The target is the flagellar secretion chaperone FliS from Salmonella typhimurium.

FliS sequence: MYTASGIKAYAQVSVESAVMSASPHQLIEMLFDGANSALVRARLFLEQGDVVAKGEALSKAINIIDNGLKAGLDQEKGGEIATNLSELYDYMIRRLLQANLRNDAQAIEEVEGLLSNIAEAWKQISPKASFQESR

Starting antibody Fv, with heavy (HC) and light (LC) chains each numbered sequentially: VH: EVQLVESGGGLVQPGGSLKLSCAASGFTLSSSGMNWVRQAPGKGLEWVARIRVVNGKIDTYYADSVKDRFTISRDDSKNTAYLQMNNLKTEDTAVYYCARAEKEYDLDPDYWGQGTLVTVSS VL: QTVVTQEPSLTVSPGGTVTLTCGSSTGAVSTRYLVNWVQQKPGQAPRGLIGSTIDRLSGTPARFSGSLLGGKAALTLSGVQPEDEAEYYCLLIGSSYSVFGGGTKLTVL

Modelled complex:
């Protein structure tokens, strides 16, 4: 689904202090949480009328999705799942570009919901690894 | 290097007024946000007010408990933020902290002052 | 009125791992707020640890990490040190107001 090297390289540019100690799975969790934080920040600034800060926050979210989550996908080994996620990330990016142009808080919320669903599914895989150690 | 020094606290009777100052050094206040946060004796933290610049204009926010009684302001030439407190009540008794929000994290307090005590008592 | 809920107290052994949580009465924290985590040691002024939910603020040790967990914000301390004994507050930052939780007293035994 994701390549560890691609995710690690992007995280070193974006989230420097945690990268060297985090597992590949944790790095992807950090990208989801970072993108979520940027989207919430964009909605807060939009509600305050701060269009400049809103645009900066949306640009950060788009960068994490495009250059972290999408670019980190393993297209060769990920099969249909990696293809479907790549298309979903492309939709999210287009939706956020539209939201930025139109100051559309509802479109931002839509992408937050999609991102949260993917992030929840990803985090559930981590408990299975921990459970296996108890056997 | 970054320092915030609160002053202007003291003893005041209910209904009285005080003006708190927060002198900043090590950074330029005009490019930052500022918060006032208070802590009643033996209690937790309570957010009071925020001031920041939005589209070149001052933007202020207040907790419901102090709205219409307190006014946050700043003087960029003195690198100082202020909290004007009017019609003080005994429940306003607290240590008052100022807390900076750096431009990148414009809403997130990062550096805090040491606080100034305000006592409202008959 | 928004109520922010934190564990009143937690205990951890030196070198252990502990996770503090921060929830809101008005819905999932992840969709409504930015989260700031603040440390306060006895008799001292507060200190910012985490901003924007996950970002370590200047001077914050690497053993502190912010995250989202099941609709709540979480502060995880890995490899806890005796000097981490303190009270920890979450601050939920909304568009027009911010609200502190009641704080978690962390005891290191």

All structures and binding outcomes here are computed predictions, not measurements.

## Design 1: LC Ser95

Taken alone, LC serine 95 to alanine is predicted to bind FliS about as tightly as the starting sequence. In CDR-L3, the serine hydrogen bonds to FliS Glu47. Alanine gives up that bond but keeps the packing against Glu47 and the backbone hydrogen bond to Gln48. Elsewhere, framework residue LC Leu68 loses its backbone bonds to FliS Asp33 and Lys123. The starting Fv remains the parent sequence.

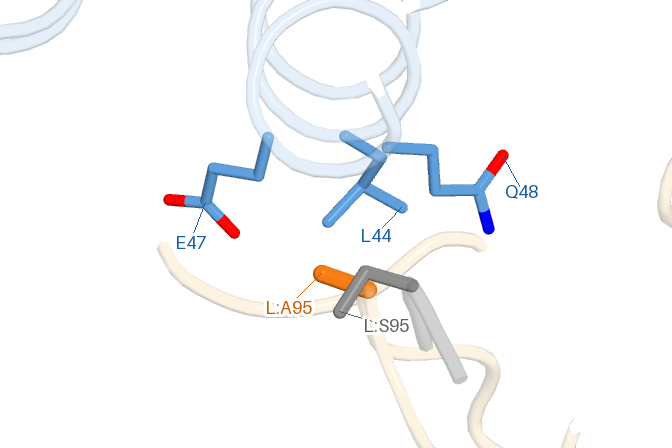
LC serine 95 to alanine beside FliS Leu44, Glu47 and Gln48, with the old side chain gray, the new one orange and target residues blue. The close-ups each come from a single predicted structure, whose polar contacts are dashed; the text goes by what most predictions agree on, which may be fewer bonds.

## Design 2: LC Ser30, Leu34 and Ile54

With LC serine 30 to isoleucine, leucine 34 to threonine and isoleucine 54 to valine together, predicted binding improves. In CDR-L1, Leu34 lies across FliS Ser37, Val40, Arg41 and Leu44. The smaller threonine covers only Val40 and Arg41 but adds a hydrogen bond to the arginine, which HC Leu107 now also packs against.

LC Ile30 trades a backbone bond to FliS Asn36 for glancing contact with Asn36, Val40 and Ser116, while LC Val54 in CDR-L2 keeps the packing against FliS Asp33. No single mutation can take the credit, and all three enter the parent sequence.

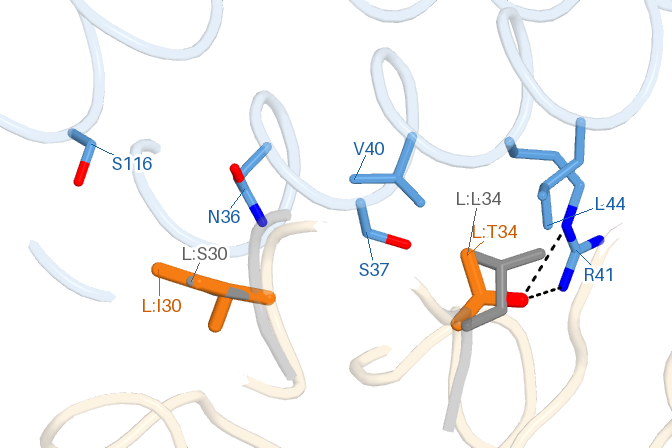
LC leucine 34 to threonine and serine 30 to isoleucine, with FliS Asn36, Ser37, Val40, Arg41, Leu44 and Ser116.

## Design 3: LC Thr31

Under LC threonine 31 to serine, interaction with FliS is expected to be essentially unaffected. This CDR-L1 position makes a backbone hydrogen bond to FliS Arg43 with either residue, so the threonine methyl looks dispensable. The parent sequence keeps threonine.

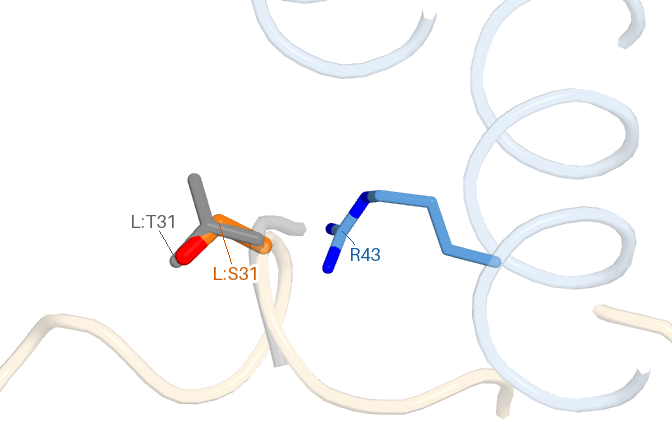
LC threonine 31 to serine, with FliS Arg43.

## Design 4: HC Arg52, HC Leu107 and LC Thr31

The variant combining HC arginine 52 to tyrosine, HC leucine 107 to tryptophan and LC threonine 31 to aspartate is predicted to bind far less tightly than the parent sequence. Beforehand, HC Arg52 engages FliS Phe45, Gln48 and Asp50, HC Leu107 rests on Arg41 and Phe45, and LC Thr31 bonds to Arg43. Afterwards the Fv has no reliable placement, so new contacts cannot be read or the blame divided. None of the mutations is kept.

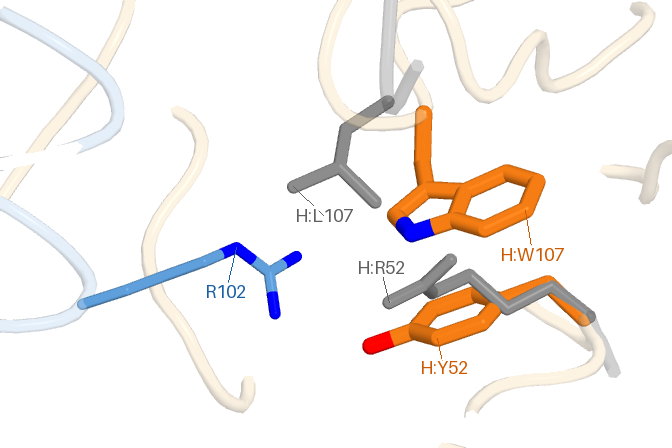
HC arginine 52 to tyrosine and leucine 107 to tryptophan, with the old binder overlaid on the new pose and FliS Arg102 drawn.

## Design 5: HC Asp108

Modelled binding under HC aspartate 108 to tyrosine is severely impaired. This CDR-H3 aspartate forms a salt bridge with FliS Arg41, and with tyrosine no convincing complex emerges. Losing the charge pair is a likely cause, although the bulky ring could also contribute. Aspartate stays.

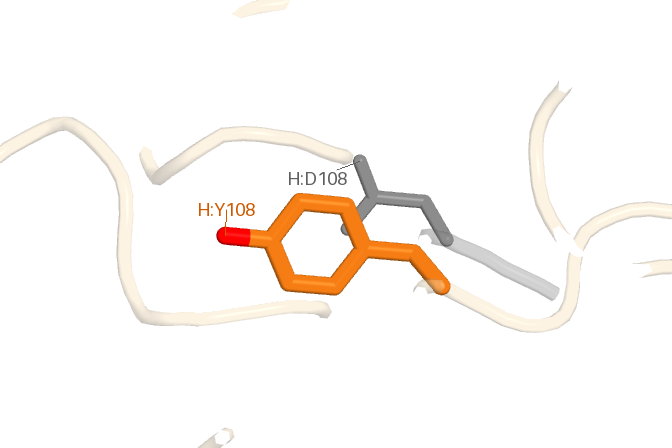
HC aspartate 108 to tyrosine, with the old binder overlaid on the new pose and no FliS residue near enough to draw.

## Design 6: HC Arg52

Under HC arginine 52 to leucine, interaction is predicted to be strongly disfavoured. From CDR-H2, the arginine packs against FliS Phe45, hydrogen bonds to Gln48 and pairs with Asp50. Leucine can supply neither polar interaction, which plausibly explains why the binding mode becomes uncertain. The parent sequence is unchanged.

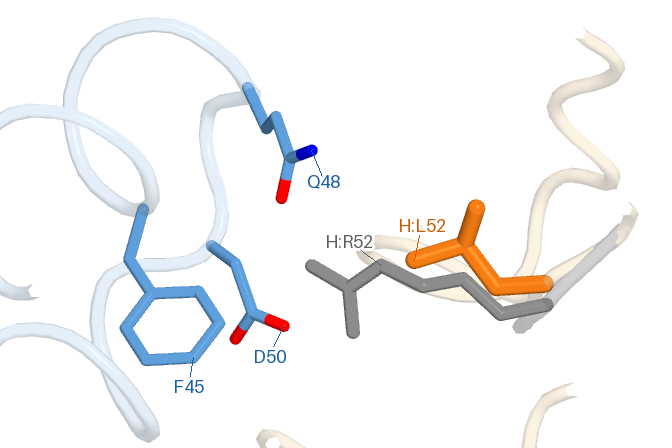
HC arginine 52 to leucine, with FliS Phe45, Gln48 and Asp50.

## Design 7: LC Thr34

On its own, the reversion of LC threonine 34 to leucine is expected to bind about as tightly as the parent sequence. Leucine regains packing against FliS Ser37 and Leu44 but gives up the hydrogen bond to Arg41, which also loses its contact with HC Leu107. Broader packing seems a fair trade for the bond, suggesting that threonine alone does not explain design 2. Threonine is retained.

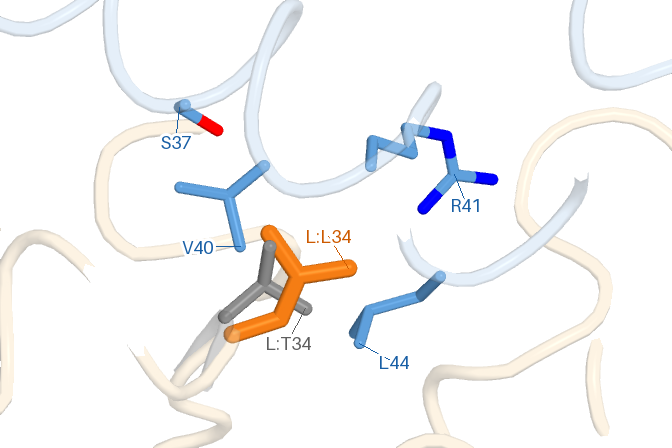
LC threonine 34 to leucine, with FliS Ser37, Val40, Arg41 and Leu44.

## Design 8: LC Arg56

Predicted binding under LC arginine 56 to tyrosine is preserved. The CDR-L2 arginine only grazes FliS Val15, Ser17 and Ala18, whereas the aromatic ring settles against them. Closer packing brings no clear benefit, so this patch may be peripheral. The mutation is not carried forward.

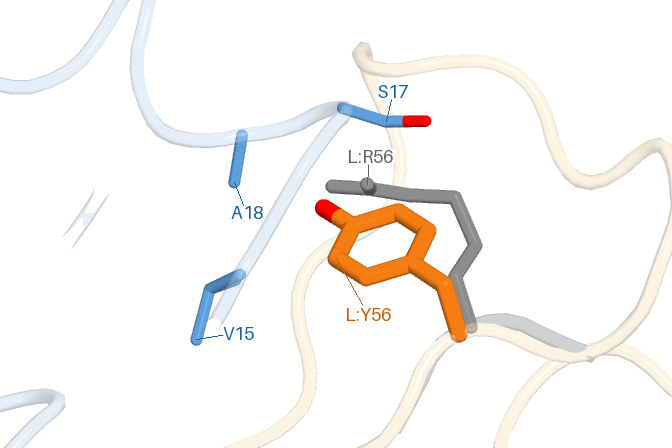
LC arginine 56 to tyrosine, with FliS Val15, Ser17 and Ala18.

## Design 9: HC Asp106

With HC aspartate 106 to leucine, the computed interaction is about the same. The CDR-H3 aspartate hardly reaches FliS Phe45, while leucine makes proper hydrophobic contact with the ring. However, FliS Arg41 loses its packing with HC Leu107 and its hydrogen bond with LC Thr34, so gains and losses may cancel. The parent sequence keeps aspartate.

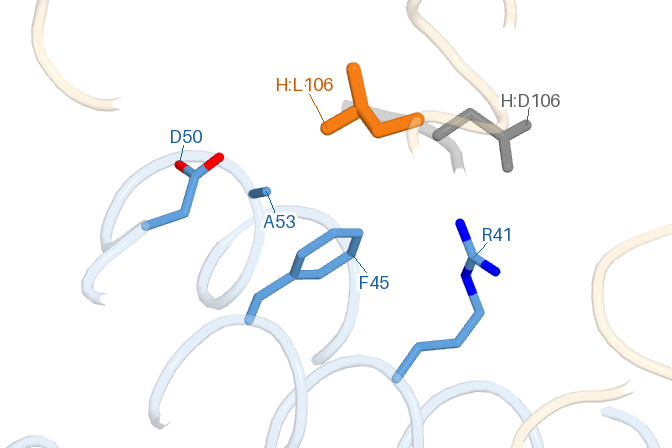
HC aspartate 106 to leucine, with FliS Arg41, Phe45, Asp50 and Ala53.

## Design 10: LC Ser95

LC serine 95 to alanine, now made on top of design 2, is predicted to bind more tightly than the parent sequence. As in design 1, the hydrogen bond to FliS Glu47 goes, while the Glu47 packing and the backbone bond to Gln48 remain. This time LC Leu68 loses nothing, which may account for the different outcome, though the contacts do not explain the gain itself. A neutral mutation can evidently matter in another background. Ala95 joins the parent sequence.

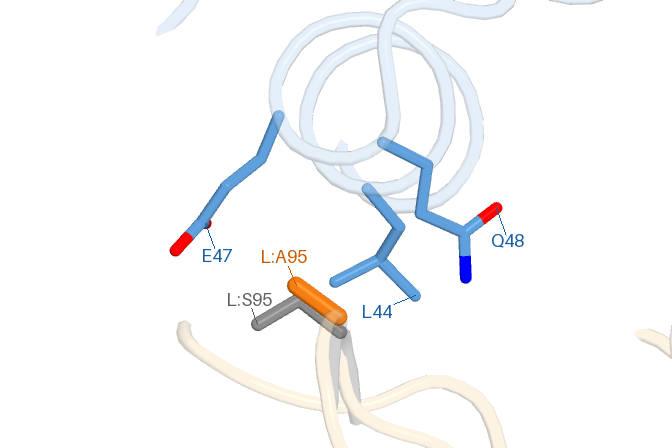
LC serine 95 to alanine, with FliS Leu44, Glu47 and Gln48.

## Design 11: HC Glu104, LC Thr31 and LC Thr34

Under HC glutamate 104 to asparagine, LC threonine 31 to serine and LC threonine 34 to leucine, modelled binding is impaired. Neither residue at HC 104 holds a consistent contact, and LC Ser31 keeps the backbone bond to FliS Arg43. LC Leu34 again swaps the FliS Arg41 hydrogen bond for wider packing, and HC Leu107 leaves Arg41.

Each LC mutation is neutral alone in the earlier background, so the cost could come from the asparagine, the combination or the changed parent sequence. All three are dropped.

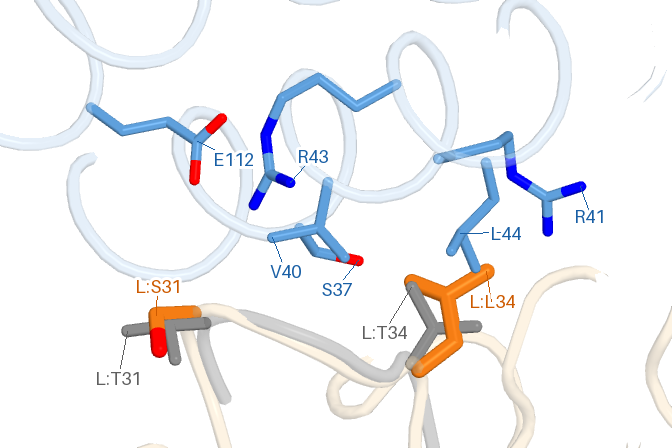
LC threonine 34 to leucine and threonine 31 to serine, with FliS Ser37, Val40, Arg41, Arg43, Leu44 and Glu112.

## Design 12: HC Leu107

Under HC leucine 107 to tyrosine, interaction is expected to be heavily disfavoured. The CDR-H3 leucine packs against both FliS Arg41 and Phe45. Tyrosine keeps Phe45 and adds a hydrogen bond to Asp50, but no longer covers Arg41. That arginine also loses its salt bridge with HC Asp108 and its bond with LC Thr34. The larger ring probably disrupts this network, and a new backbone bond from HC Glu104 to FliS Arg41 does not make up for it. Leucine stays.

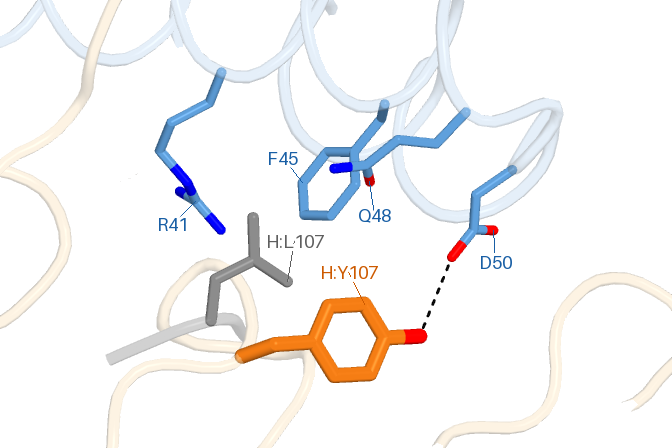
HC leucine 107 to tyrosine, with FliS Arg41, Phe45, Gln48 and Asp50.

## Design 13: LC Thr31

Taken alone, LC threonine 31 to aspartate is predicted to bind much less tightly than the parent sequence. The backbone bond to FliS Arg43 survives, but no salt bridge forms. Further away, LC Leu68 loses contact with FliS Asn36 and Lys123, and HC Tyr105 with Ala53. Since serine is tolerated, an unpaired negative charge may be the problem, although the local contacts do not explain so large a drop. The mutation is discarded.

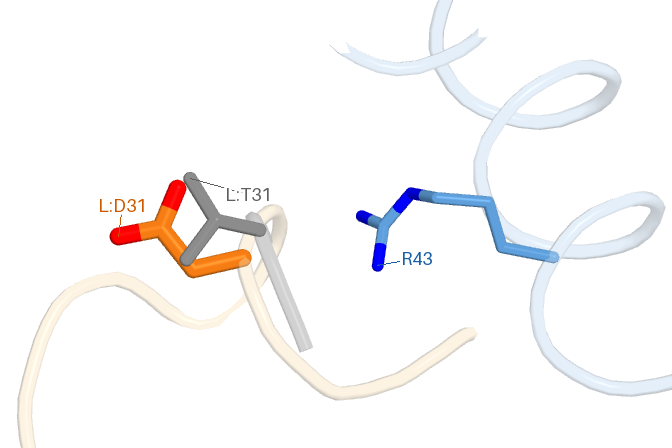
LC threonine 31 to aspartate, with FliS Arg43.

## Design 14: LC Ala95

Computed binding under LC alanine 95 to glutamine is weakened. Glutamine makes the same contacts with FliS Glu47 and Gln48, so its amide adds no bond. Meanwhile, like charges approach, HC Glu104 to FliS Asp50 and LC Asp55 to FliS Glu16, and LC Leu68 loses its bond to FliS Lys123. The longer side chain may shift how the Fv sits. Alanine is retained.

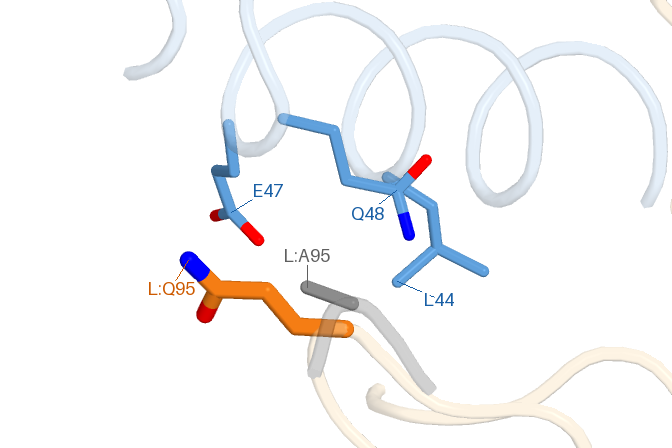
LC alanine 95 to glutamine, with FliS Leu44, Glu47 and Gln48.

## Design 15: HC Tyr105

With HC tyrosine 105 to methionine, interaction is predicted to be largely unaffected. The CDR-H3 tyrosine lies against FliS Ala53 and Glu56, and flexible methionine covers these plus Val52. Nonpolar packing seems sufficient here, with no particular need for a ring. The parent sequence keeps tyrosine.

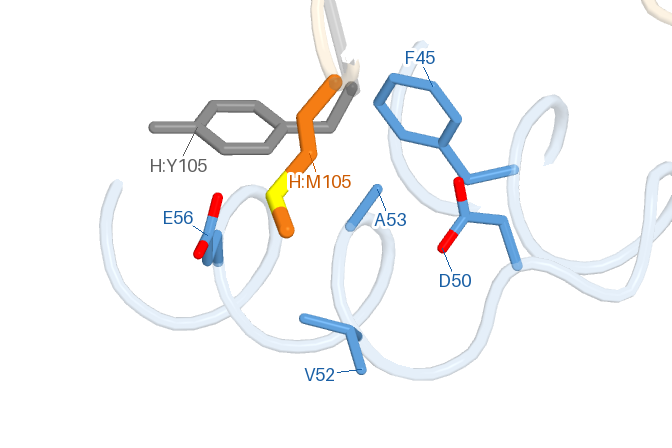
HC tyrosine 105 to methionine, with FliS Phe45, Asp50, Val52, Ala53 and Glu56.

## Design 16: LC Arg56

By itself, LC arginine 56 to asparagine is expected to bind about as tightly as the parent sequence. Arginine now just brushes FliS Glu16 and Ser17, and the shorter asparagine makes no lasting contact. Together with design 8, this suggests that the position contributes little. Arginine remains.

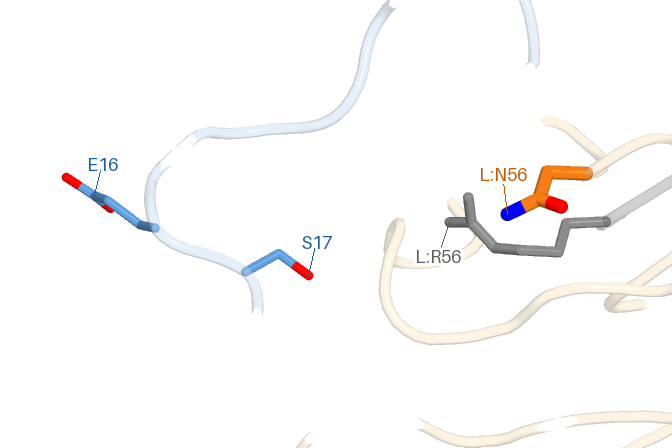
LC arginine 56 to asparagine, with FliS Glu16 and Ser17.

## Design 17: LC Ser52

Predicted binding under LC serine 52 to threonine is improved. The CDR-L2 serine makes a backbone hydrogen bond to FliS Ser37. Threonine instead packs against Ser37 and Arg41 and hydrogen bonds to Arg41. LC Val54 also gains contact with FliS Ser37, while LC Leu68 leaves FliS Asn36. The added methyl plausibly fills space against the helix and orients the hydroxyl. The mutation is kept.

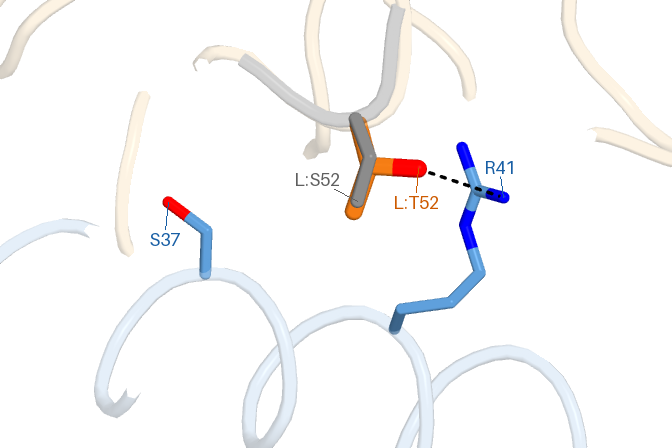
LC serine 52 to threonine, with FliS Ser37 and Arg41.

## What FliS wants from a binder

Design 17 is the best overall, with a confidently modelled interface and far better predicted binding than the start. Its mutations are all on the LC: serine 30 to isoleucine, leucine 34 to threonine, serine 52 to threonine, isoleucine 54 to valine and serine 95 to alanine.

Final sequence: VH: EVQLVESGGGLVQPGGSLKLSCAASGFTLSSSGMNWVRQAPGKGLEWVARIRVVNGKIDTYYADSVKDRFTISRDDSKNTAYLQMNNLKTEDTAVYYCARAEKEYDLDPDYWGQGTLVTVSS VL: QTVVTQEPSLTVSPGGTVTLTCGSSTGAVITRYTVNWVQQKPGQAPRGLIGTTVDRLSGTPARFSGSLLGGKAALTLSGVQPEDEAEYYCLLIGASYSVFGGGTKLTVL

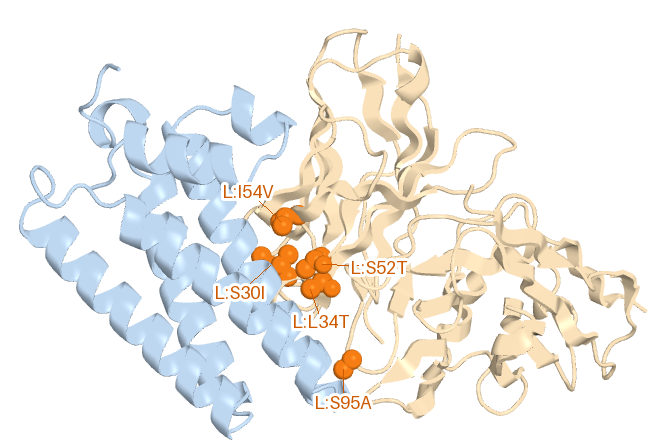
The whole final complex, with FliS pale blue, the Fv pale orange and side chains that differ from the start as orange spheres.

The predictions favour charged anchors on the HC: Arg52 against FliS Asp50, Gln48 and Phe45, and Asp108 against FliS Arg41. Around Arg41 they favour modestly sized side chains, with leucine at HC 107 spanning to FliS Phase45 and threonine at LC 52 offering both packing and a hydrogen bond. LC 34 accepts threonine or, as a single change, leucine. LC 31 suits a small neutral residue such as threonine or serine, and LC 95 does best with alanine once the design 2 mutations are present.

The changes to avoid are hydrophobic replacements for either anchor, a large aromatic at HC 107, aspartate at LC 31 and glutamine at LC 95. LC 56, HC 105 and HC 106 tolerate the substitutions tried, but extra packing there brings no clear predicted gain.